Interviewer: The target is an antitoxin Xre/MbcA/ParS-like toxin-binding domain-containing protein from Gammaproteobacteria: MSDNQAWANYAGLFLDEFDDTKENRELIDYVGDKEIAAVIKYHFRATYKNWLTSKVDALDGKTPSECLKSERGRSQLKEILMRMH

The starting minibinder is: SLIEKIKERAKKVQDLANEIDKKLGLEKAFVAFIEEESPDYGYVFLGLTYKEDGKPKSISKEEEIKSEEPFKLIMKLLDEMEKFLEERRANN

Co-folded model of the target and the binder:
């Protein structure tokens, strides 16, 4: 429960920089969540597409795209994004 | 216990961060991920993200809590984060 509040507070800090562009709208559509899209774009910039399809050790060897398919995977994804400082 | 003390202190920092966000909007975000293996052994991640000049910046640390030294480092960082938050609250 505090995890959902923590995510909302965290992700909100990245929304101002996440401009309304065609590329960013496509990312929102792909991810299904504007907050996740904004945080991914901030951390990965031009490399975000490659990251989405790369196996990530912190995700137990899954890709971020695979994690997006379930609520548990989305929770794992949010956690690793919040730990990227 | 070491882990319990970290949890209590992190909760105080989280409560302060939430209070500031309620009054000032989404100015700051504090995150604590604490994985307790036993009362005196675990893994801790702390992160404080904030806006500076319109851009997100952060202070963070990850430690394996297996002795007093990493515990003291984490407790010191929590103290610093609380002080940072108090100063921002006082200036608004």
């Amino acid at each position: 429960m505090s995890d959902n509040q923590a995510w909302a507070n965290y992700a909100g800090l990245f929304l101002d920089e996440f401009d309304d562009t065609k590329e960013n709208r496509e990312l929102i559509d792909y991810v299904g969540d504007k907050e996740i899209a904004a945080v991914i774009k901030y951390h990965f910039r031009a490399t975000y597409k490659n990251w989405l399809t790369s196996k990530v050790d912190a995700l137990d060897g899954k890709t971020p795209s695979e994690c997006l398919k379930s609520e548990r995977g989305r929770s794992q994804l949010k956690e690793i994004l919040m730990r990227m400082h | 216990s070491l882990i319990e003390k970290i949890k209590e202190r992190a909760k105080k920092v989280q409560d302060l961060a939430n209070e500031i966000d309620k009054k000032l909007g989404l100015e700051k975000a504090f995150v604590a991920f604490i994985e307790e293996e036993s009362p005196d052994y675990g893994y801790v991640f702390l992160g404080l993200t904030y806006k500076e000049d319109g851009k997100p910046k952060s202070i963070s640390k990850e430690e394996e809590i297996k002795s007093e030294e990493p515990f003291k480092l984490i407790m010191k960082l929590l103290d610093e984060m609380e002080k940072f938050l108090e100063e921002r609250r006082a200036n608004n």

Designer: All structures and binding effects here are computed predictions, untested by experiment.

Interviewer: What does the binder substitution D21L do?

Designer: Asp21, on the binder's first helix, grazes target Asn9. With leucine, predicted binding is much weaker. No reliable pose emerges, and so light a contact doesn't explain why.

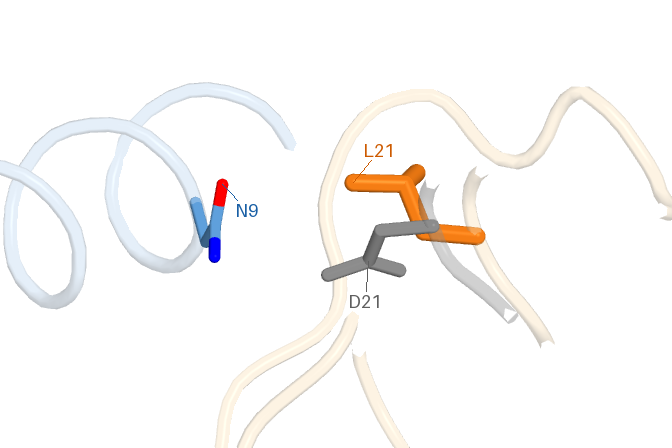
D21L overlaid on the parent's pose near target Asn9, with the old side chain gray, the new orange and target residues blue. Only one of the repeated predictions is pictured each time, with dashes for its possible hydrogen bonds; some don't hold up in repeat predictions, and the text doesn't count them.

Interviewer: What about K28F+A29M?

Designer: On the first strand, Lys28 brushes target Asn9 and Leu13, while Ala29 rests against target Asn9 and Tyr10. The pair ranks far lower, with no dependable docking. Methionine may crowd the target helix, though neither substitution is isolated.

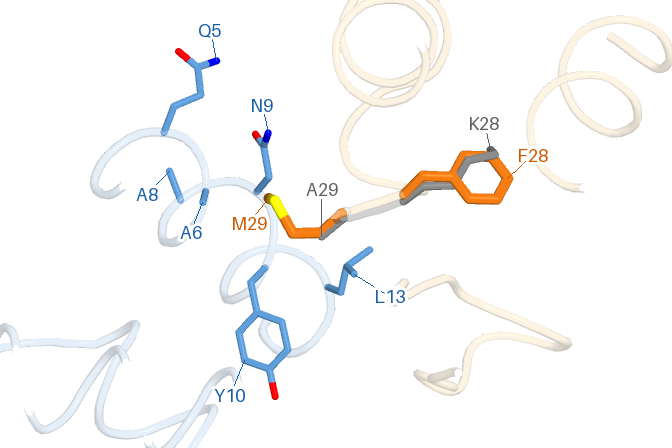
K28F+A29M overlaid on the parent's pose, near target Asn9, Tyr10 and Leu13.

Interviewer: And F33V+K51L?

Designer: First-strand Phe33 lies against target Glu79, Met82 and Arg83. Second-strand Lys51 touches target Leu13 and forms a salt bridge with target Asp16. The modelled interaction gets much weaker and the pose becomes uncertain. Losing the ring, the charge or both could be responsible.

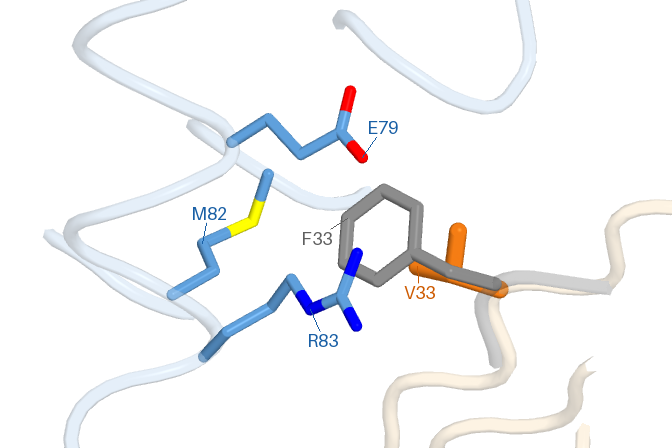
F33V overlaid on the parent's pose, near target Glu79, Met82 and Arg83.

Interviewer: How does K28L fare?

Designer: Lys28 only skims target Asn9 and Leu13. Leucine ranks higher, and this variant becomes the parent sequence. It just reaches target Leu13, so a nonpolar side chain may suit this edge, though the contacts explain little.

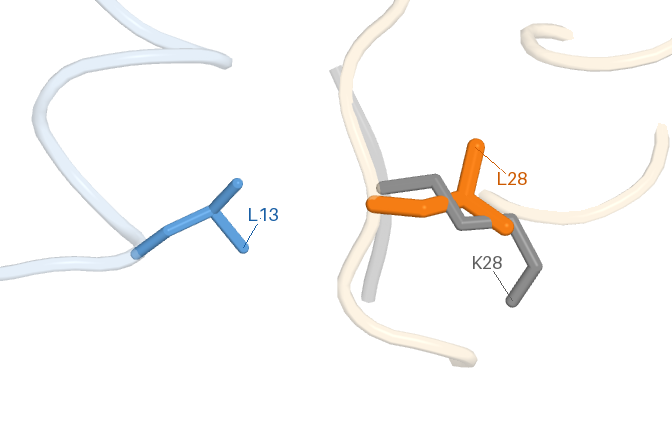
K28L beside target Leu13.

Interviewer: What happens with L48S?

Designer: Leu48, on the second strand, has no consistent target contact. Serine is nevertheless expected to hurt badly, leaving no convincing pose. Perhaps leucine supports the binder's own fold.

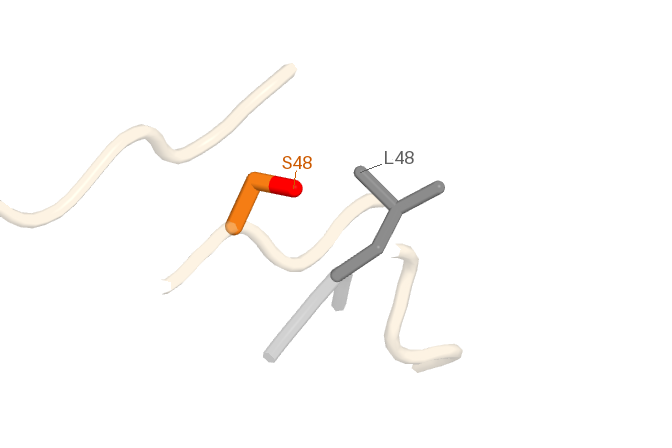
L48S, with no target residue near enough to show.

Interviewer: And V31R+F33D?

Designer: First-strand Val31 grazes target Met82, and Phe33 covers target Glu79, Met82 and Arg83. Predicted binding is far weaker, without a settled pose. Charges probably suit the methionine surface poorly, and aspartate could repel target Glu79.

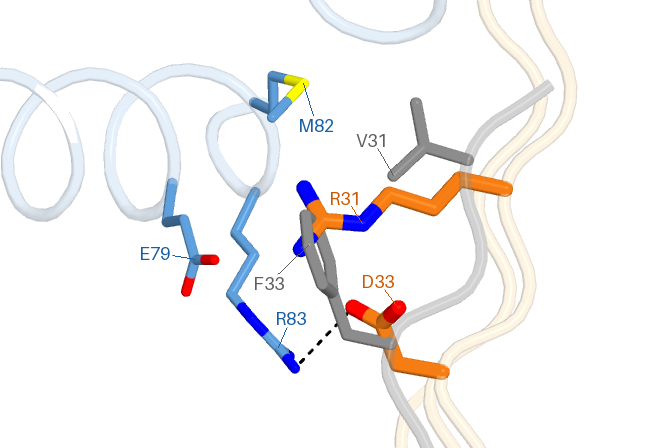
V31R+F33D with target Glu79, Met82 and Arg83.

Interviewer: What does V31Y+P56I do?

Designer: Val31 has that light contact with target Met82. Third-strand Pro56 meets target Phe14 and Tyr42, with a backbone hydrogen bond to the latter. The modelled interaction gets stronger, so both substitutions enter the parent sequence.

Tyr31 packs against target Tyr10 and Met82 and hydrogen-bonds to the Met82 backbone. Ile56 keeps proline's partners without the hydrogen bond, and binder Ser60 loses its packing against target His85. Tyrosine's reach plausibly helps, but either substitution could contribute.

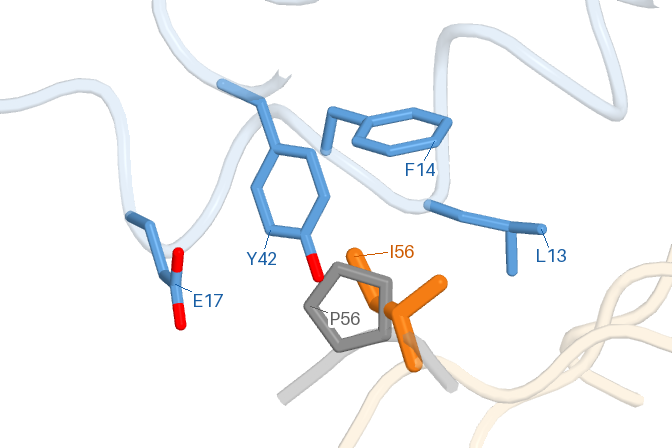
P56I with target Leu13, Phe14, Glu17 and Tyr42.

Interviewer: What about Y31I?

Designer: Tyr31 spans target Tyr10 and Met82. Isoleucine ranks about the same, so the parent sequence keeps tyrosine. Ile31 retains only the Met82 packing, but binder Gln14 now meets target Met1, binder Leu26 meets target Asn9 and Gly12, and binder Glu27 no longer sits near the like-charged target Asp16. These shifts may offset the losses.

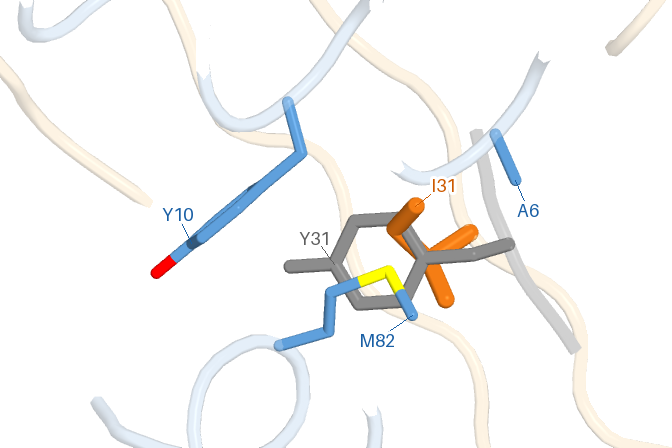
Y31I with target Ala6, Tyr10 and Met82.

Interviewer: And T49M?

Designer: Thr49, on the second strand, sits against target Tyr10 and Leu13. Methionine is expected to hurt. It trades target Leu13 for Phe14, while binder Ile56 trades target Tyr42 for Leu13, suggesting that the longer side chain disturbs neighboring packing.

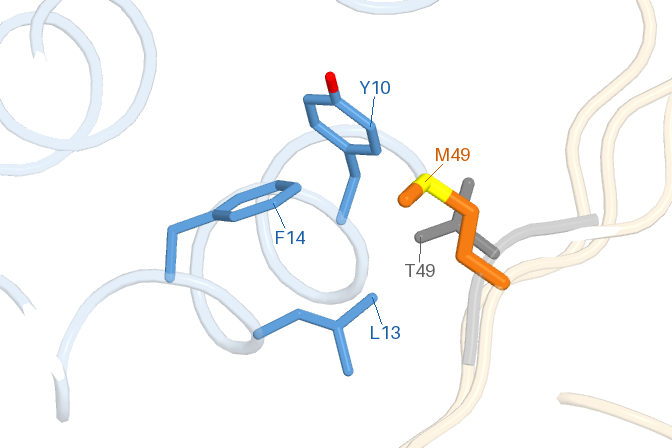
T49M with target Tyr10, Leu13 and Phe14.

Interviewer: How does the F45L round go?

Designer: Second-strand Phe45 leans on target Arg83. Leucine ranks far lower. It still touches that arginine, so the partner alone doesn't explain the drop. A flat aromatic face may suit arginine's charged group better.

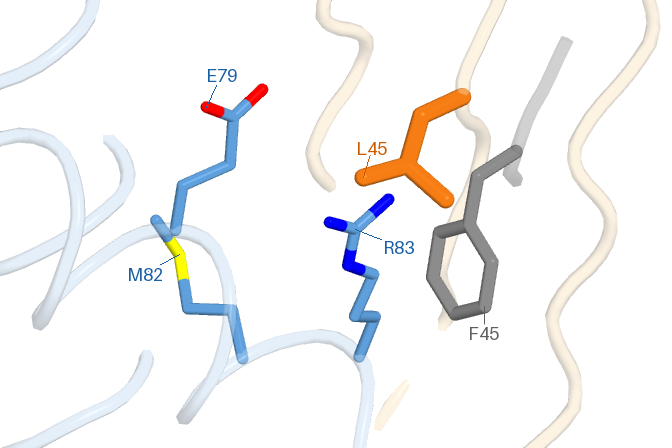
F45L with target Glu79, Met82 and Arg83.

Interviewer: What about I56F?

Designer: Ile56 nestles against target Phe14 and Tyr42. With phenylalanine, predicted binding is much weaker and the binder cannot be placed reliably. The ring may be too bulky here.

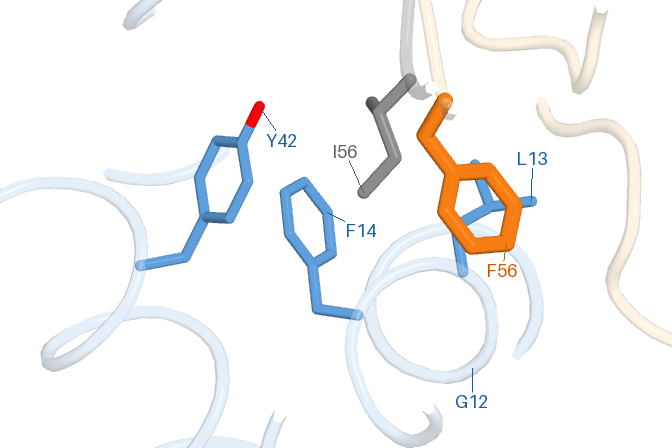
I56F overlaid on the parent's pose, near target Leu13, Phe14 and Tyr42.

Interviewer: And D21V+L28F?

Designer: Asp21 grazes target Asn9, and Leu28 brushes target Asn9 and Leu13. Predicted binding is much stronger, making this the parent sequence.

Val21 packs against target Asn9, while Phe28's contacts stay light. Binder Asn18 gains packing with target Gln5 and a hydrogen bond to target Asn9, and binder Ile56 adds target Leu13. Compact valine may let the helix settle where leucine did not, but the background differs and Phe28 may contribute.

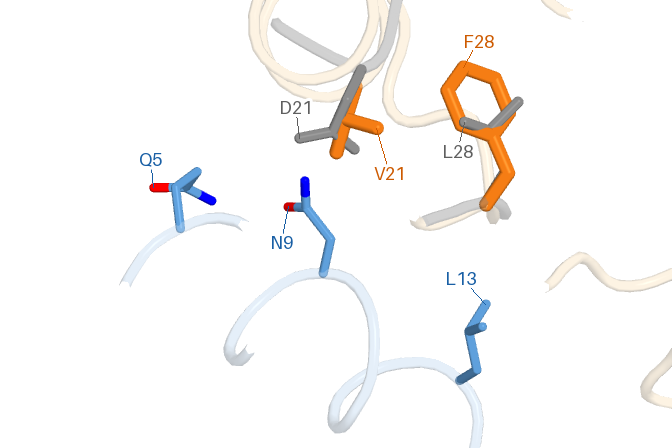
D21V+L28F with target Gln5, Asn9 and Leu13.

Interviewer: What does F45I do?

Designer: Phe45 now contacts target Arg83 and His85. The modelled interaction gets weaker. Isoleucine keeps only Arg83, and binder Tyr31 swaps target Tyr10 for Arg83. As with leucine, an aliphatic side chain seems a poor replacement for the ring.

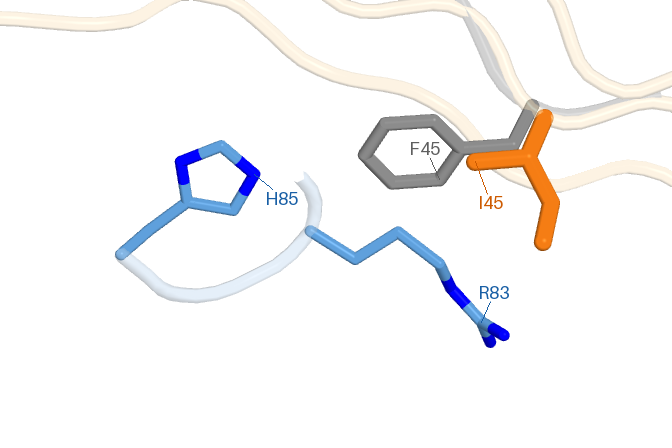
F45I with target Arg83 and His85.

Interviewer: How about A29N+I34M?

Designer: Ala29 sits against target Asn9 and Tyr10, and Ile34, along the same strand, skims target Met1. This variant ranks far lower. Asn29 keeps both partners, but Met34 has no lasting contact. Binder Tyr31 trades target Tyr10 for Arg83 and loses its hydrogen bond, while binder Asn18 leaves target Gln5. Crowding at position 29 is plausible but not isolated.

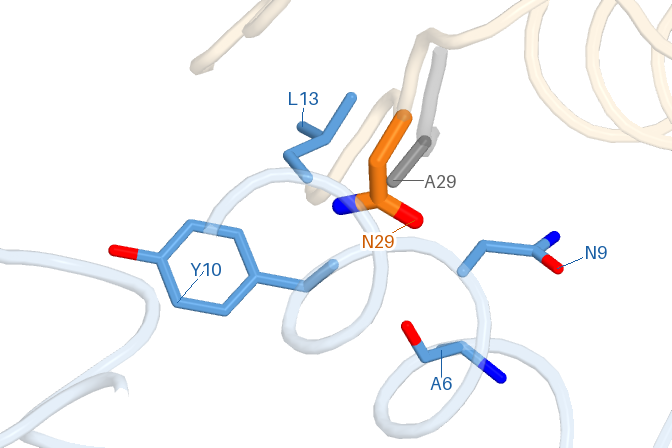
A29N with target Ala6, Asn9, Tyr10 and Leu13.

Interviewer: And F33R+F45H?

Designer: Phe33 touches target Met1, Glu79, Met82 and Arg83, and Phe45 touches target Arg83 and His85. The pair is expected to hurt greatly. Arg33 forms a salt bridge with target Glu79 but brings positive charge near target Arg83, which His45 still contacts. Binder Glu62 loses its salt bridge to that arginine, and binder Tyr31 shifts as in the previous round. Repulsion and lost packing probably outweigh the new bridge.

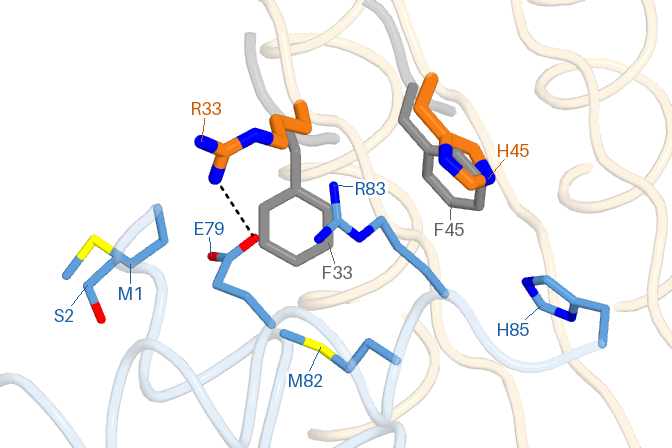
F33R+F45H with target Met1, Glu79, Met82, Arg83 and His85.

Interviewer: What happens with A29E+I56V?

Designer: Ala29 faces target Asn9 and Tyr10, and Ile56 contacts target Leu13, Phe14 and Tyr42. The modelled interaction gets far weaker, with no trustworthy pose. Glutamate may not fit in alanine's space, and valine could also give up packing.

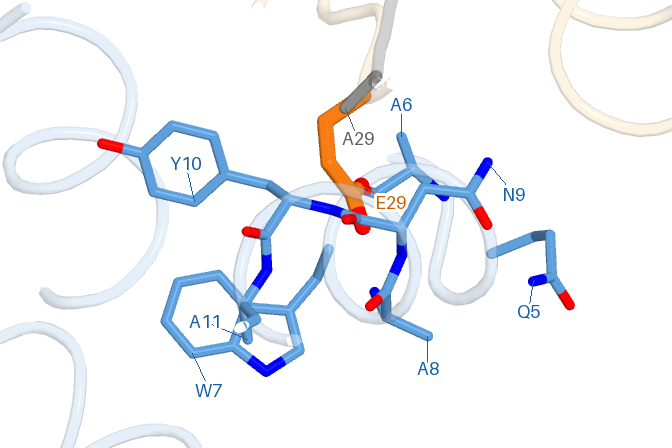
A29E overlaid on the parent's pose, near target Ala6, Asn9 and Tyr10.

Interviewer: And F28L+Y31P?

Designer: Phe28 lightly touches target Asn9 and Leu13, while Tyr31 bridges target Tyr10 and Met82. The pair ranks lower, so the parent sequence stays. Leu28 keeps the light contacts, but Pro31 retains only packing with target Met82. Isoleucine gives up the same contacts without dropping, so proline may distort the strand, or losing Phe28 may matter.

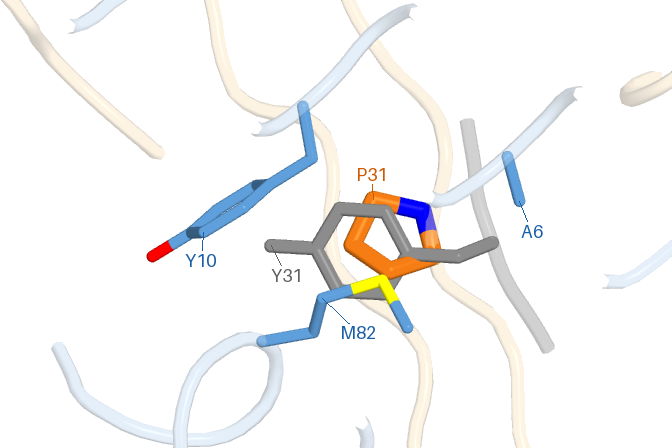
Y31P with target Ala6, Tyr10 and Met82.

Interviewer: Which design ranks highest overall?

Designer: The one carrying D21V+K28F+V31Y+P56I, which has a confidently modelled interface and much stronger predicted binding than the start: SLIEKIKERAKKVQDLANEIVKKLGLEFAFYAFIEEESPDYGYVFLGLTYKEDGKIKSISKEEEIKSEEPFKLIMKLLDEMEKFLEERRANN

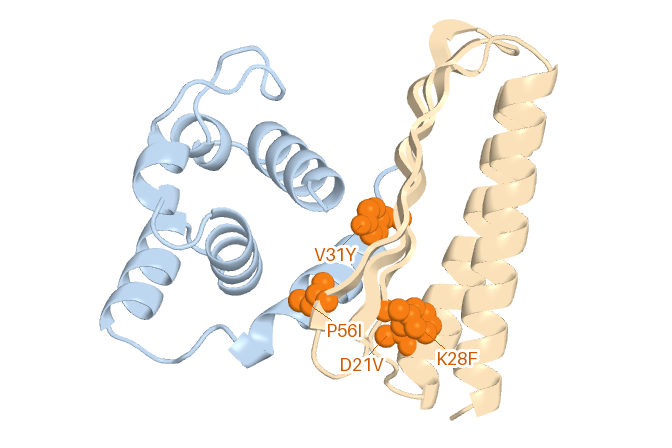
The final complex, with the target pale blue, the binder pale orange and side chains that differ from the start as orange spheres.

Interviewer: What does this target want from a binder?

Designer: The predictions favor a largely nonpolar sheet face against the target's helices. Binder Phe33 and Phe45 supply aromatic packing around target Arg83, with the clearest evidence at 45. Position 31 accepts tyrosine or isoleucine against target Met82. Compact Ala29 and Thr49 suit the surface around target Tyr10, and Ile56 fits target Leu13, Phe14 and Tyr42. Near target Asn9, binder Val21 and Phe28 are favored as a pair. Binder Lys51 and Glu62 provide salt bridges to target Asp16 and Arg83, respectively.

The predictions disfavor leucine at binder position 21, leucine or isoleucine at 45, serine at 48, methionine at 49 and phenylalanine at 56. Larger residues at 29, arginine or proline at 31, and small or charged residues at 33 also look unfavorable, although that evidence comes only from paired substitutions.